Target, a bacterial long-chain-fatty-acid–CoA ligase (possibly one domain of it): MENDLKQTRWVSQAVMYGDRRPYPVMLITLDEEEIVPWAQAQGIEDTSIAALSRHPQVLELIQGELDRANARYAQVEQVKRFFILDHDLSQETGELTPTLKVKRNVVNEKYAESFSALYG

Starting nanobody, numbered sequentially along the chain: QVQLVESGGGLVQAGGSLRLSCAASGRSLSDDTFGWFRQAPGKEREFVAVVFDDGGSTDYAHSVKGRFTISRDNAKNTVYLQMNSLKPEDTAVYYCAVVVPQYEGLYDLYWGQGTQVTVSS

Predicted structure:
Amino acid sequence: MENDLKQTRWVSQAVMYGDRRPYPVMLITLDEEEIVPWAQAQGIEDTSIAALSRHPQVLELIQGELDRANARYAQVEQVKRFFILDHDLSQETGELTPTLKVKRNVVNEKYAESFSALYG
Amino acid sequence: QVQLVESGGGLVQAGGSLRLSCAASGRSLSDDTFGWFRQAPGKEREFVAVVFDDGGSTDYAHSVKGRFTISRDNAKNTVYLQMNSLKPEDTAVYYCAVVVPQYEGLYDLYWGQGTQVTVSS
């Protein structure tokens, strides 16, 4: 699931969460190099990542990618909800390794409240 | 908690005008971003217009720029879509949507039930 989402044009990082939870959820970060030119082509004026993460057209774009990815999995494996960070993960903040891989422990702890809100 | 009810759809001749309304309850509009989407038969839902929570900045899909105007009336907790110079290609179910902030980086997108707009030639 995560790899399917990460291979889409618009997604930089996809981090699945759901251990001991009723269903899986996903943290999404946007790929600035892909999403910004796309947003400009749509006529979106504010193309900052923070603005795009809350833009309804972007939210719907990501939902469509998730629906497509979910179609390949059984119901219990399907991601039910997601959120888009208003920034990307980085090595400088400790969220990525020097080889730019996600540190799951760091991300799970840092965004624990955001993940929990998806089950509310 | 947020409920959206669209109204104002109907049958209209090409070149005509129609005004859609979206009544919101459960939250004040001044804190939220609102948008309109539409879905024609056999097509994916597409973006139409947005009015942001930053004092009313707007954006439009290229296909409707200059013909459609999104606006809000915070006193009535209502968002409008004024549709002018309507074309048969504008025929669709129109959905109101609201982007509700939850936590840092987390936004929920809530949808209304939709209202049908049919433009005859």

The structures here are predictions, and every verdict on binding comes from scoring their interfaces rather than from an experiment.

## Variant 1

Leu106Gly ranked far higher than the starting design and became the parent. In the binder's CDR3, Leu106 had packed against target Phe83, Ala117 and Leu118, whereas glycine only grazed the target from Phe83 to Asp86. The binder repositioned, and its Gln102 picked up target Phe83 and Ser114. Glycine tolerates backbone angles that other residues resist, so it may have let the loop settle along the target's strand.

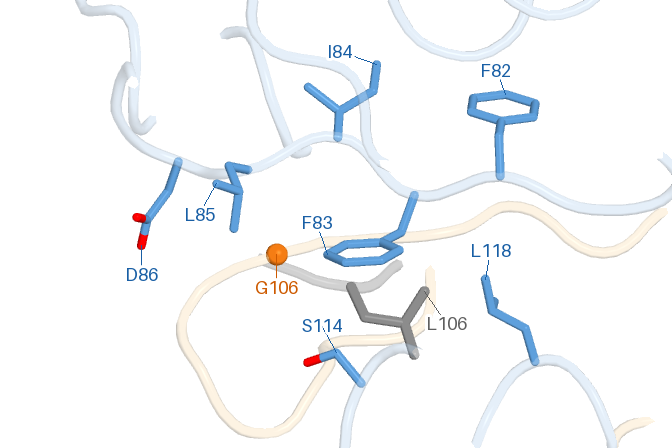
Leu106Gly beside target Phe83, Ile84 and Asp86, with the old side chain gray, the new one orange and target residues blue. In every panel, a dashed line is a polar contact in that particular model; some don't hold up in repeat predictions, and the text doesn't count them.

## Variant 2

With Val99Leu, Gly105Ser and Tyr107Gly, all in CDR3, computed binding went down sharply. The parent's Tyr107 had rested on target Ser53 and Arg54 and made a backbone hydrogen bond to target Ile84; glycine did neither. Ser105 lacked Gly105's backbone bond to target Asp86, Leu99 lost target Pro56, and the pose moved. Losing both backbone links probably mattered, though no single change could be blamed.

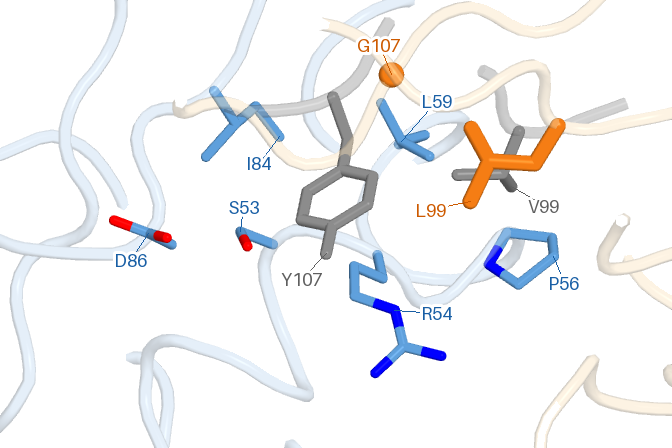
Tyr107Gly and Val99Leu near target Ser53, Arg54, Pro56 and Ile84.

## Variant 3

Tyr107Met, Asp108Trp and Leu109Ile together were far inferior by the score. Met107 kept the tyrosine's partners, and Ile109 still lay against target Leu59. Trp108 added target Ala117 to the aspartate's contacts with Phe83 and Leu118, but gave up the salt bridge to target Arg81. Binder Gln102 also lost target Phe83 and Ser114, so the bulky indole may have displaced it.

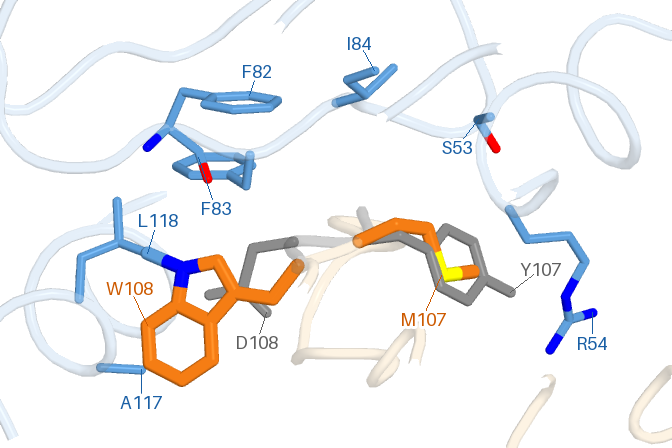
Tyr107Met and Asp108Trp with target Ser53, Arg54, Phe83 and Leu118.

## Variant 4

The combination of Phe52Leu, Glu104Asp and Leu109Gly ranked far below the parent. In the parent, CDR2's Phe52 touched target His55, Glu104 hydrogen-bonded to target Ser114, and Leu109 covered target Leu59. All three replacements were smaller, which might have weakened several footholds at once, but the variant could not be placed reliably enough to tell.

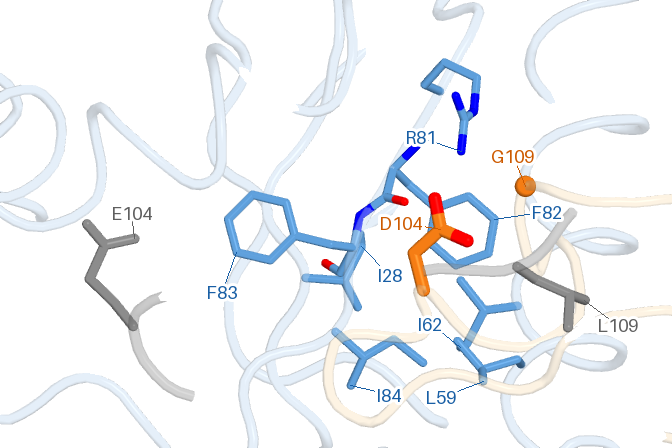
Glu104Asp and Leu109Gly, laid onto the parent's pose, with target Leu59, Arg81 and Phe83.

## Variant 5

Computed binding went up with Asp53Ser, Tyr103Val and Asp108Glu, and all three were carried forward. Ser53 in CDR2 abandoned the aspartate's salt bridge to target Arg54, while Val103 touched target Glu113 as the tyrosine had. Glu108 kept the salt bridge to target Arg81 but left Phe83 and Leu118, and binder Leu109 gained target Glu60. The longer acid may have reached the arginine more comfortably, although the contacts did not clearly explain the gain.

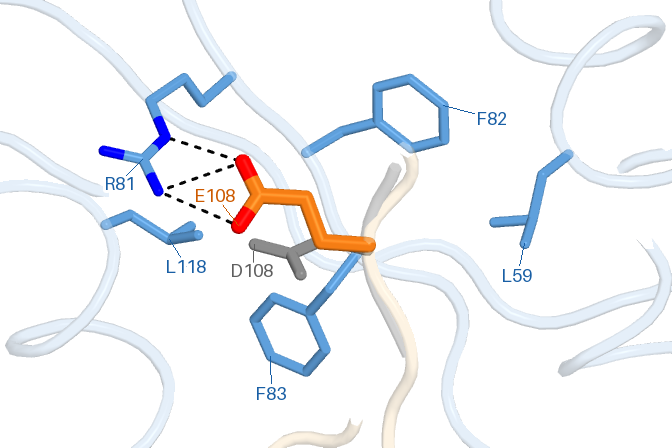
Asp108Glu near target Arg81, Phe83 and Leu118.

## Variant 6

Ser53Glu, Val99Thr and Glu104Gly gave a variant that ranked lower. Glu53 restored a salt bridge to target Arg54, and Thr99 hydrogen-bonded to that arginine's backbone but lost target Pro56. Gly104 shed the glutamate's packing on target Tyr111 and Glu113, retaining a backbone bond to Ser114. Binder Gly105 also lost its bond to target Asp86. One possible cost was putting polar threonine where valine had met a largely nonpolar patch.

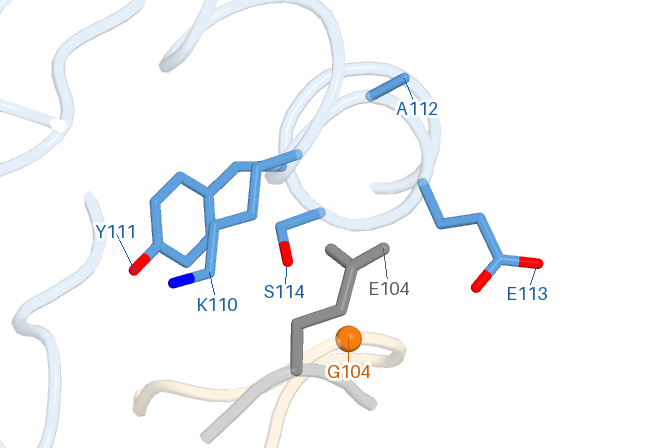
Glu104Gly beside target Tyr111, Glu113 and Ser114.

## Variant 7

Val103Ser, Glu104Gly and Glu108Val left computed binding about level, and the parent stayed. Ser103 replaced packing on target Glu113 with a hydrogen bond, and Gly104 again held only target Ser114. Val108 traded the salt bridge to target Arg81 for nonpolar contact with Phe83 and Leu118, while binder Gln102 lost its partners. The bridge therefore seemed replaceable, at least alongside these changes.

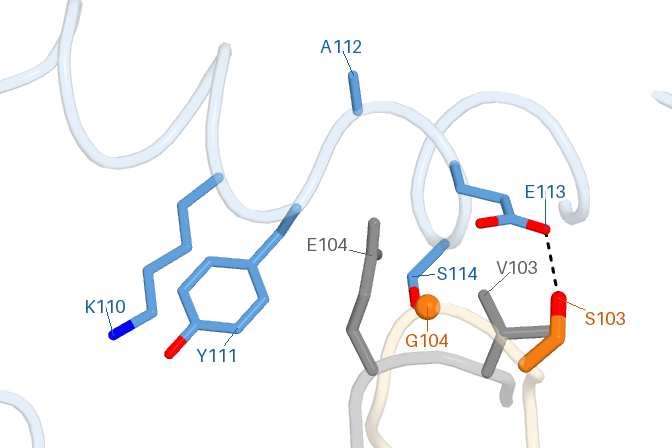
Glu104Gly and Val103Ser near target Glu113 and Ser114.

## Variant 8

On its own, Glu104Gly ranked about even with the parent and was not kept. The glutamate had packed against target Tyr111 and Glu113 and hydrogen-bonded to Glu113 and Ser114, but it also put two negative charges close together. Glycine bonded to target Ser114 through its backbone, and binder Gly105 switched its bond from target Asp86 to Ser114. Relief from repulsion may have offset the lost contacts.

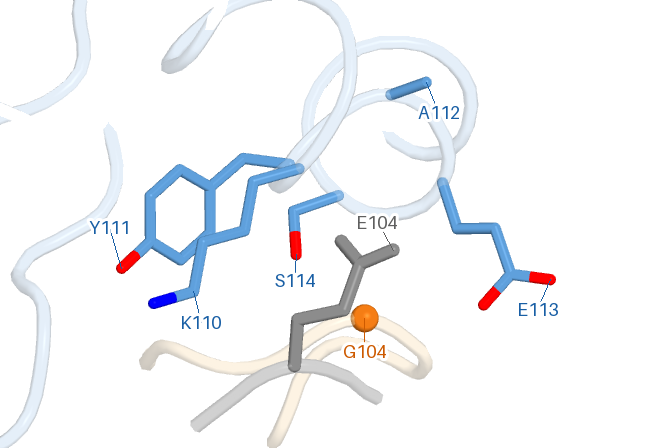
Glu104Gly with target Tyr111, Glu113 and Ser114.

## Variant 9

A variant carrying Thr33Trp, Glu108Val and Leu109Trp was far inferior by the score. In CDR1, Trp33 extended the threonine's contact with target Pro56 to Leu59 and the Arg54 backbone. Val108 exchanged target Arg81 for Phe83, Ala117 and Leu118, and Trp109 left target Glu60 for Ile84 and Arg81. The binder shifted, breaking the salt bridge between its framework Arg45 and target Glu60. Since Val108 had been tolerated earlier, crowding by the tryptophans was the likelier cause.

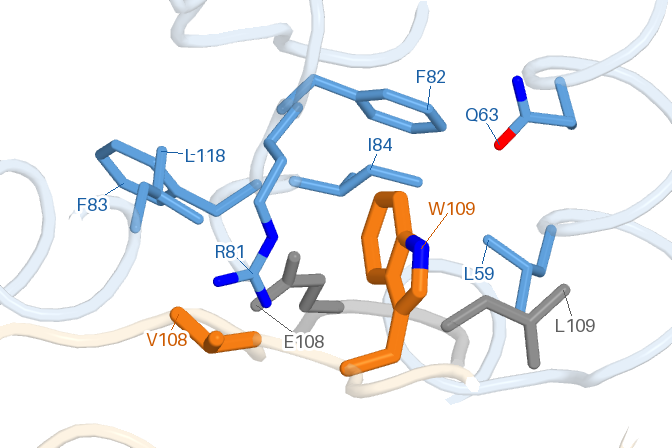
Leu109Trp and Glu108Val among target Leu59, Arg81, Phe83 and Ile84.

## Variant 10

Ser28Asn, Gln102Phe and Glu104Gly sent computed binding steeply down. Binder position 28 had no lasting target contact with either residue, and Gly104 only brushed target Tyr111 and Ser114. Phe102 stayed on target Phe83 but swapped Ser114 for Ala117 and Leu118. Because Glu104Gly alone had been neutral, suspicion fell on the rigid ring at 102, which may have fitted poorly despite its nonpolar neighbors.

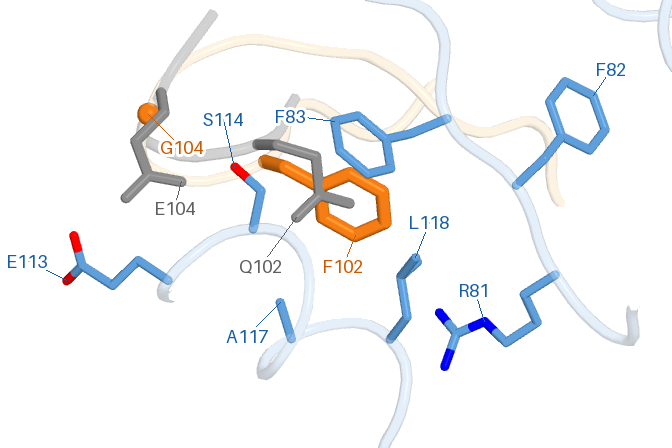
Glu104Gly and Gln102Phe near target Phe83, Ser114, Ala117 and Leu118.

## Variant 11

The single change Tyr107Asp ranked far lower. Aspartate made only glancing contacts, losing the tyrosine's packing on target Ser53 and Arg54 and its backbone bond to target Ile84. The pose shifted, and binder Val103 came away from target Glu113. A short, charged side chain apparently could not replace a broad ring here, even with a target arginine nearby.

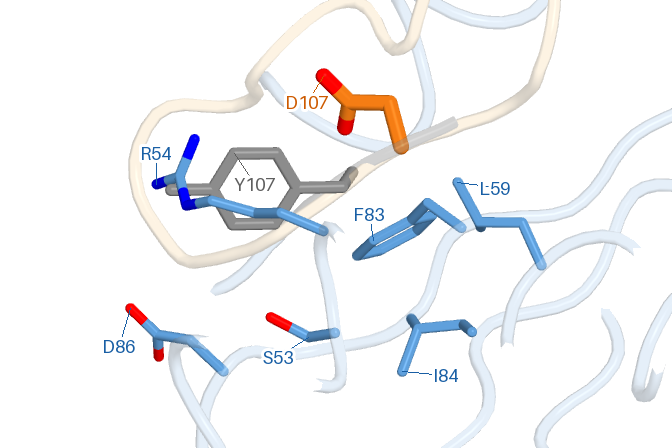
Tyr107Asp near target Ser53, Arg54 and Ile84.

## Variant 12

By the score, Val99Trp, Gln102Asn and Glu104Thr were far inferior to the parent. Val99 had sat against target Arg54, Pro56 and Leu59, Gln102 against target Phe83 and Ser114, and Glu104 along the target helix around Glu113. Tryptophan may have been too large for the valine's place, but no trustworthy binding arrangement emerged, so the cause remained open.

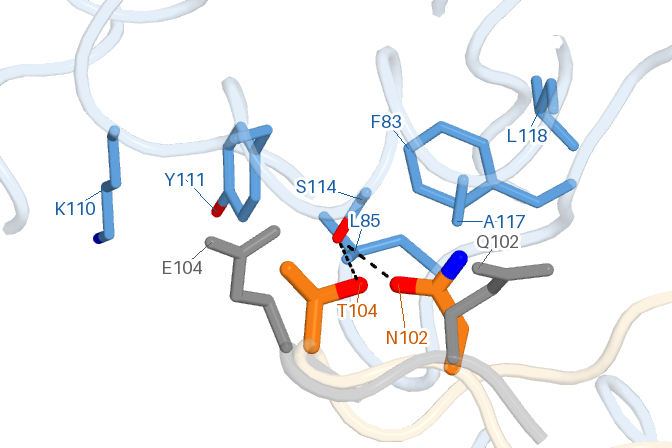
Glu104Thr and Gln102Asn with target Phe83, Tyr111 and Ser114.

## Variant 13

Computed binding went down when Gly106Val, Tyr107Ser and Tyr110Gln were combined. In the altered pose, Val106 took over contact with target Arg54 and the backbone bond to target Ile84, both formerly made by Tyr107. Ser107 hardly engaged the target, and Gln110 lost the tyrosine's hydrogen bond to target Arg81. The loop seemed to have slipped by one residue, with valine an incomplete substitute for the ring.

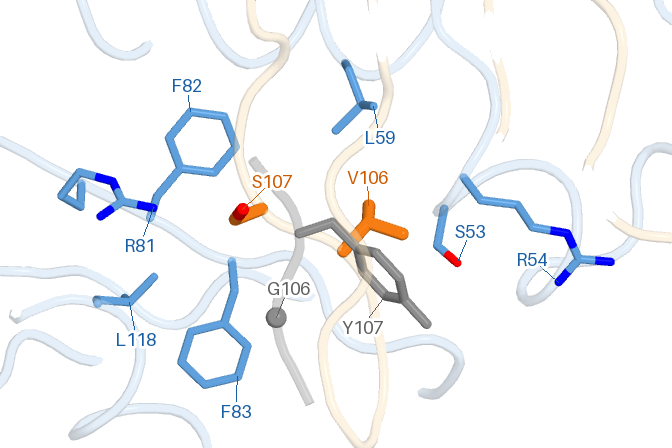
Tyr107Ser and Gly106Val, with the old binder laid onto the new pose, near target Arg54, Leu59 and Arg81.

## Variant 14

Gly106Asn alone ranked far below the parent. Asparagine made more definite contacts than glycine, packing on target Phe83 and Ser114 and hydrogen-bonding to the Ser114 backbone. However, the binder moved, its Gln102 lost those same partners, and its Val99 left target Arg54. As with leucine in the starting design, a side chain at 106 appeared to compete with binder residue 102 for this patch.

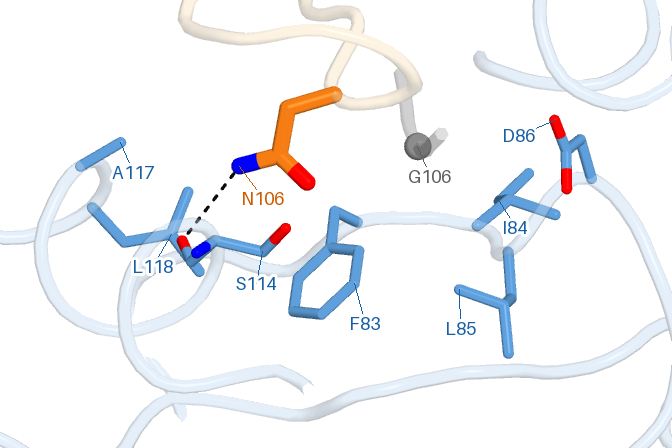
Gly106Asn beside target Phe83, Asp86 and Ser114.

## Variant 15

Asp54Gly, Gln102Leu and Tyr107Trp were together superior by the score, making this variant the parent. Binder position 54 had no consistent target contact before or after. Leu102 kept target Phe83 and Ser114, while Trp107 kept target Ser53, Arg54 and the backbone bond to Ile84. With the partners unchanged, the gain had no clear source. Leucine may have suited the phenylalanine better, or the indole may have covered the arginine more fully.

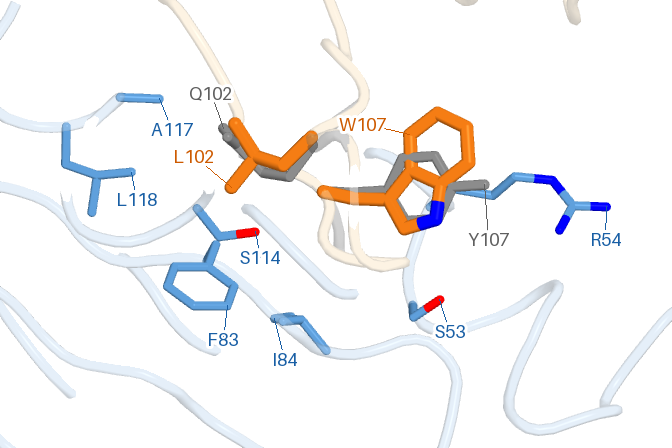
Tyr107Trp and Gln102Leu with target Ser53, Arg54, Phe83 and Ser114.

## Variant 16

With Phe52Tyr, Leu102Tyr and Gly105Trp, computed binding fell a long way. Tyr52 added a hydrogen bond to target His55, but Tyr102 left target Phe83 and Ser114 for Leu118. Trp105 packed against target Leu85, Asp86, His87 and Tyr111 while losing the glycine's backbone bond to Asp86. The two new rings in CDR3 probably distorted the loop's fit.

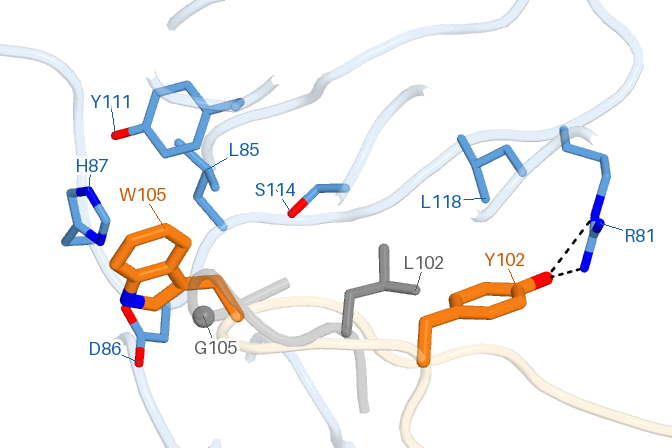
Gly105Trp and Leu102Tyr near target Asp86, His87, Tyr111 and Leu118.

## The resulting design

Variant 15 was the best overall, ranking far higher than the start with a confidently predicted interface. It carried Asp53Ser, Asp54Gly, Gln102Leu, Tyr103Val, Leu106Gly, Tyr107Trp and Asp108Glu.

Final sequence: QVQLVESGGGLVQAGGSLRLSCAASGRSLSDDTFGWFRQAPGKEREFVAVVFSGGGSTDYAHSVKGRFTISRDNAKNTVYLQMNSLKPEDTAVYYCAVVVPLVEGGWELYWGQGTQVTVSS

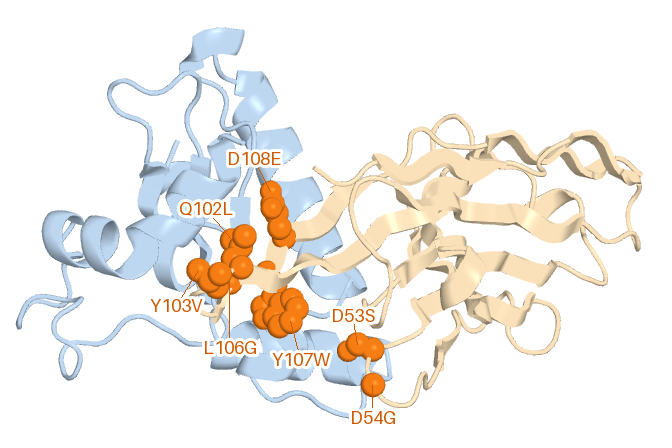
The final complex, with the target pale blue, the binder pale orange and side chains that differ from the start as orange spheres.

The predictions favored a CDR3 lying along the target's strand, with backbone bonds from binder 105 to target Asp86 and from binder 107 to target Ile84. Single changes gave the firmest evidence: glycine was preferred at 106, and tyrosine far outranked aspartate at 107. Every leading design had tyrosine or tryptophan there, facing target Ser53 and Arg54.

Combined changes suggested, less firmly, glycine at binder 105 and leucine or glutamine at 102 against target Phe83 and Ser114. Modest nonpolar side chains seemed to suit target Pro56 and Leu59, supplied by binder Val99 and Leu109. Binder Phe52 met target His55, and framework Arg45 paired with target Glu60. An acid at binder 108 matched target Arg81, though valine was tolerated once, and the side chain at 104 was dispensable.

The predictions argued against side chains at binder 106, small residues at 107, rings at 102, and tryptophan at 33, 99, 105, 108 or 109, although most of these were tested only in combination. Extra contacts generally did not help when they came at the expense of the loop's existing fit.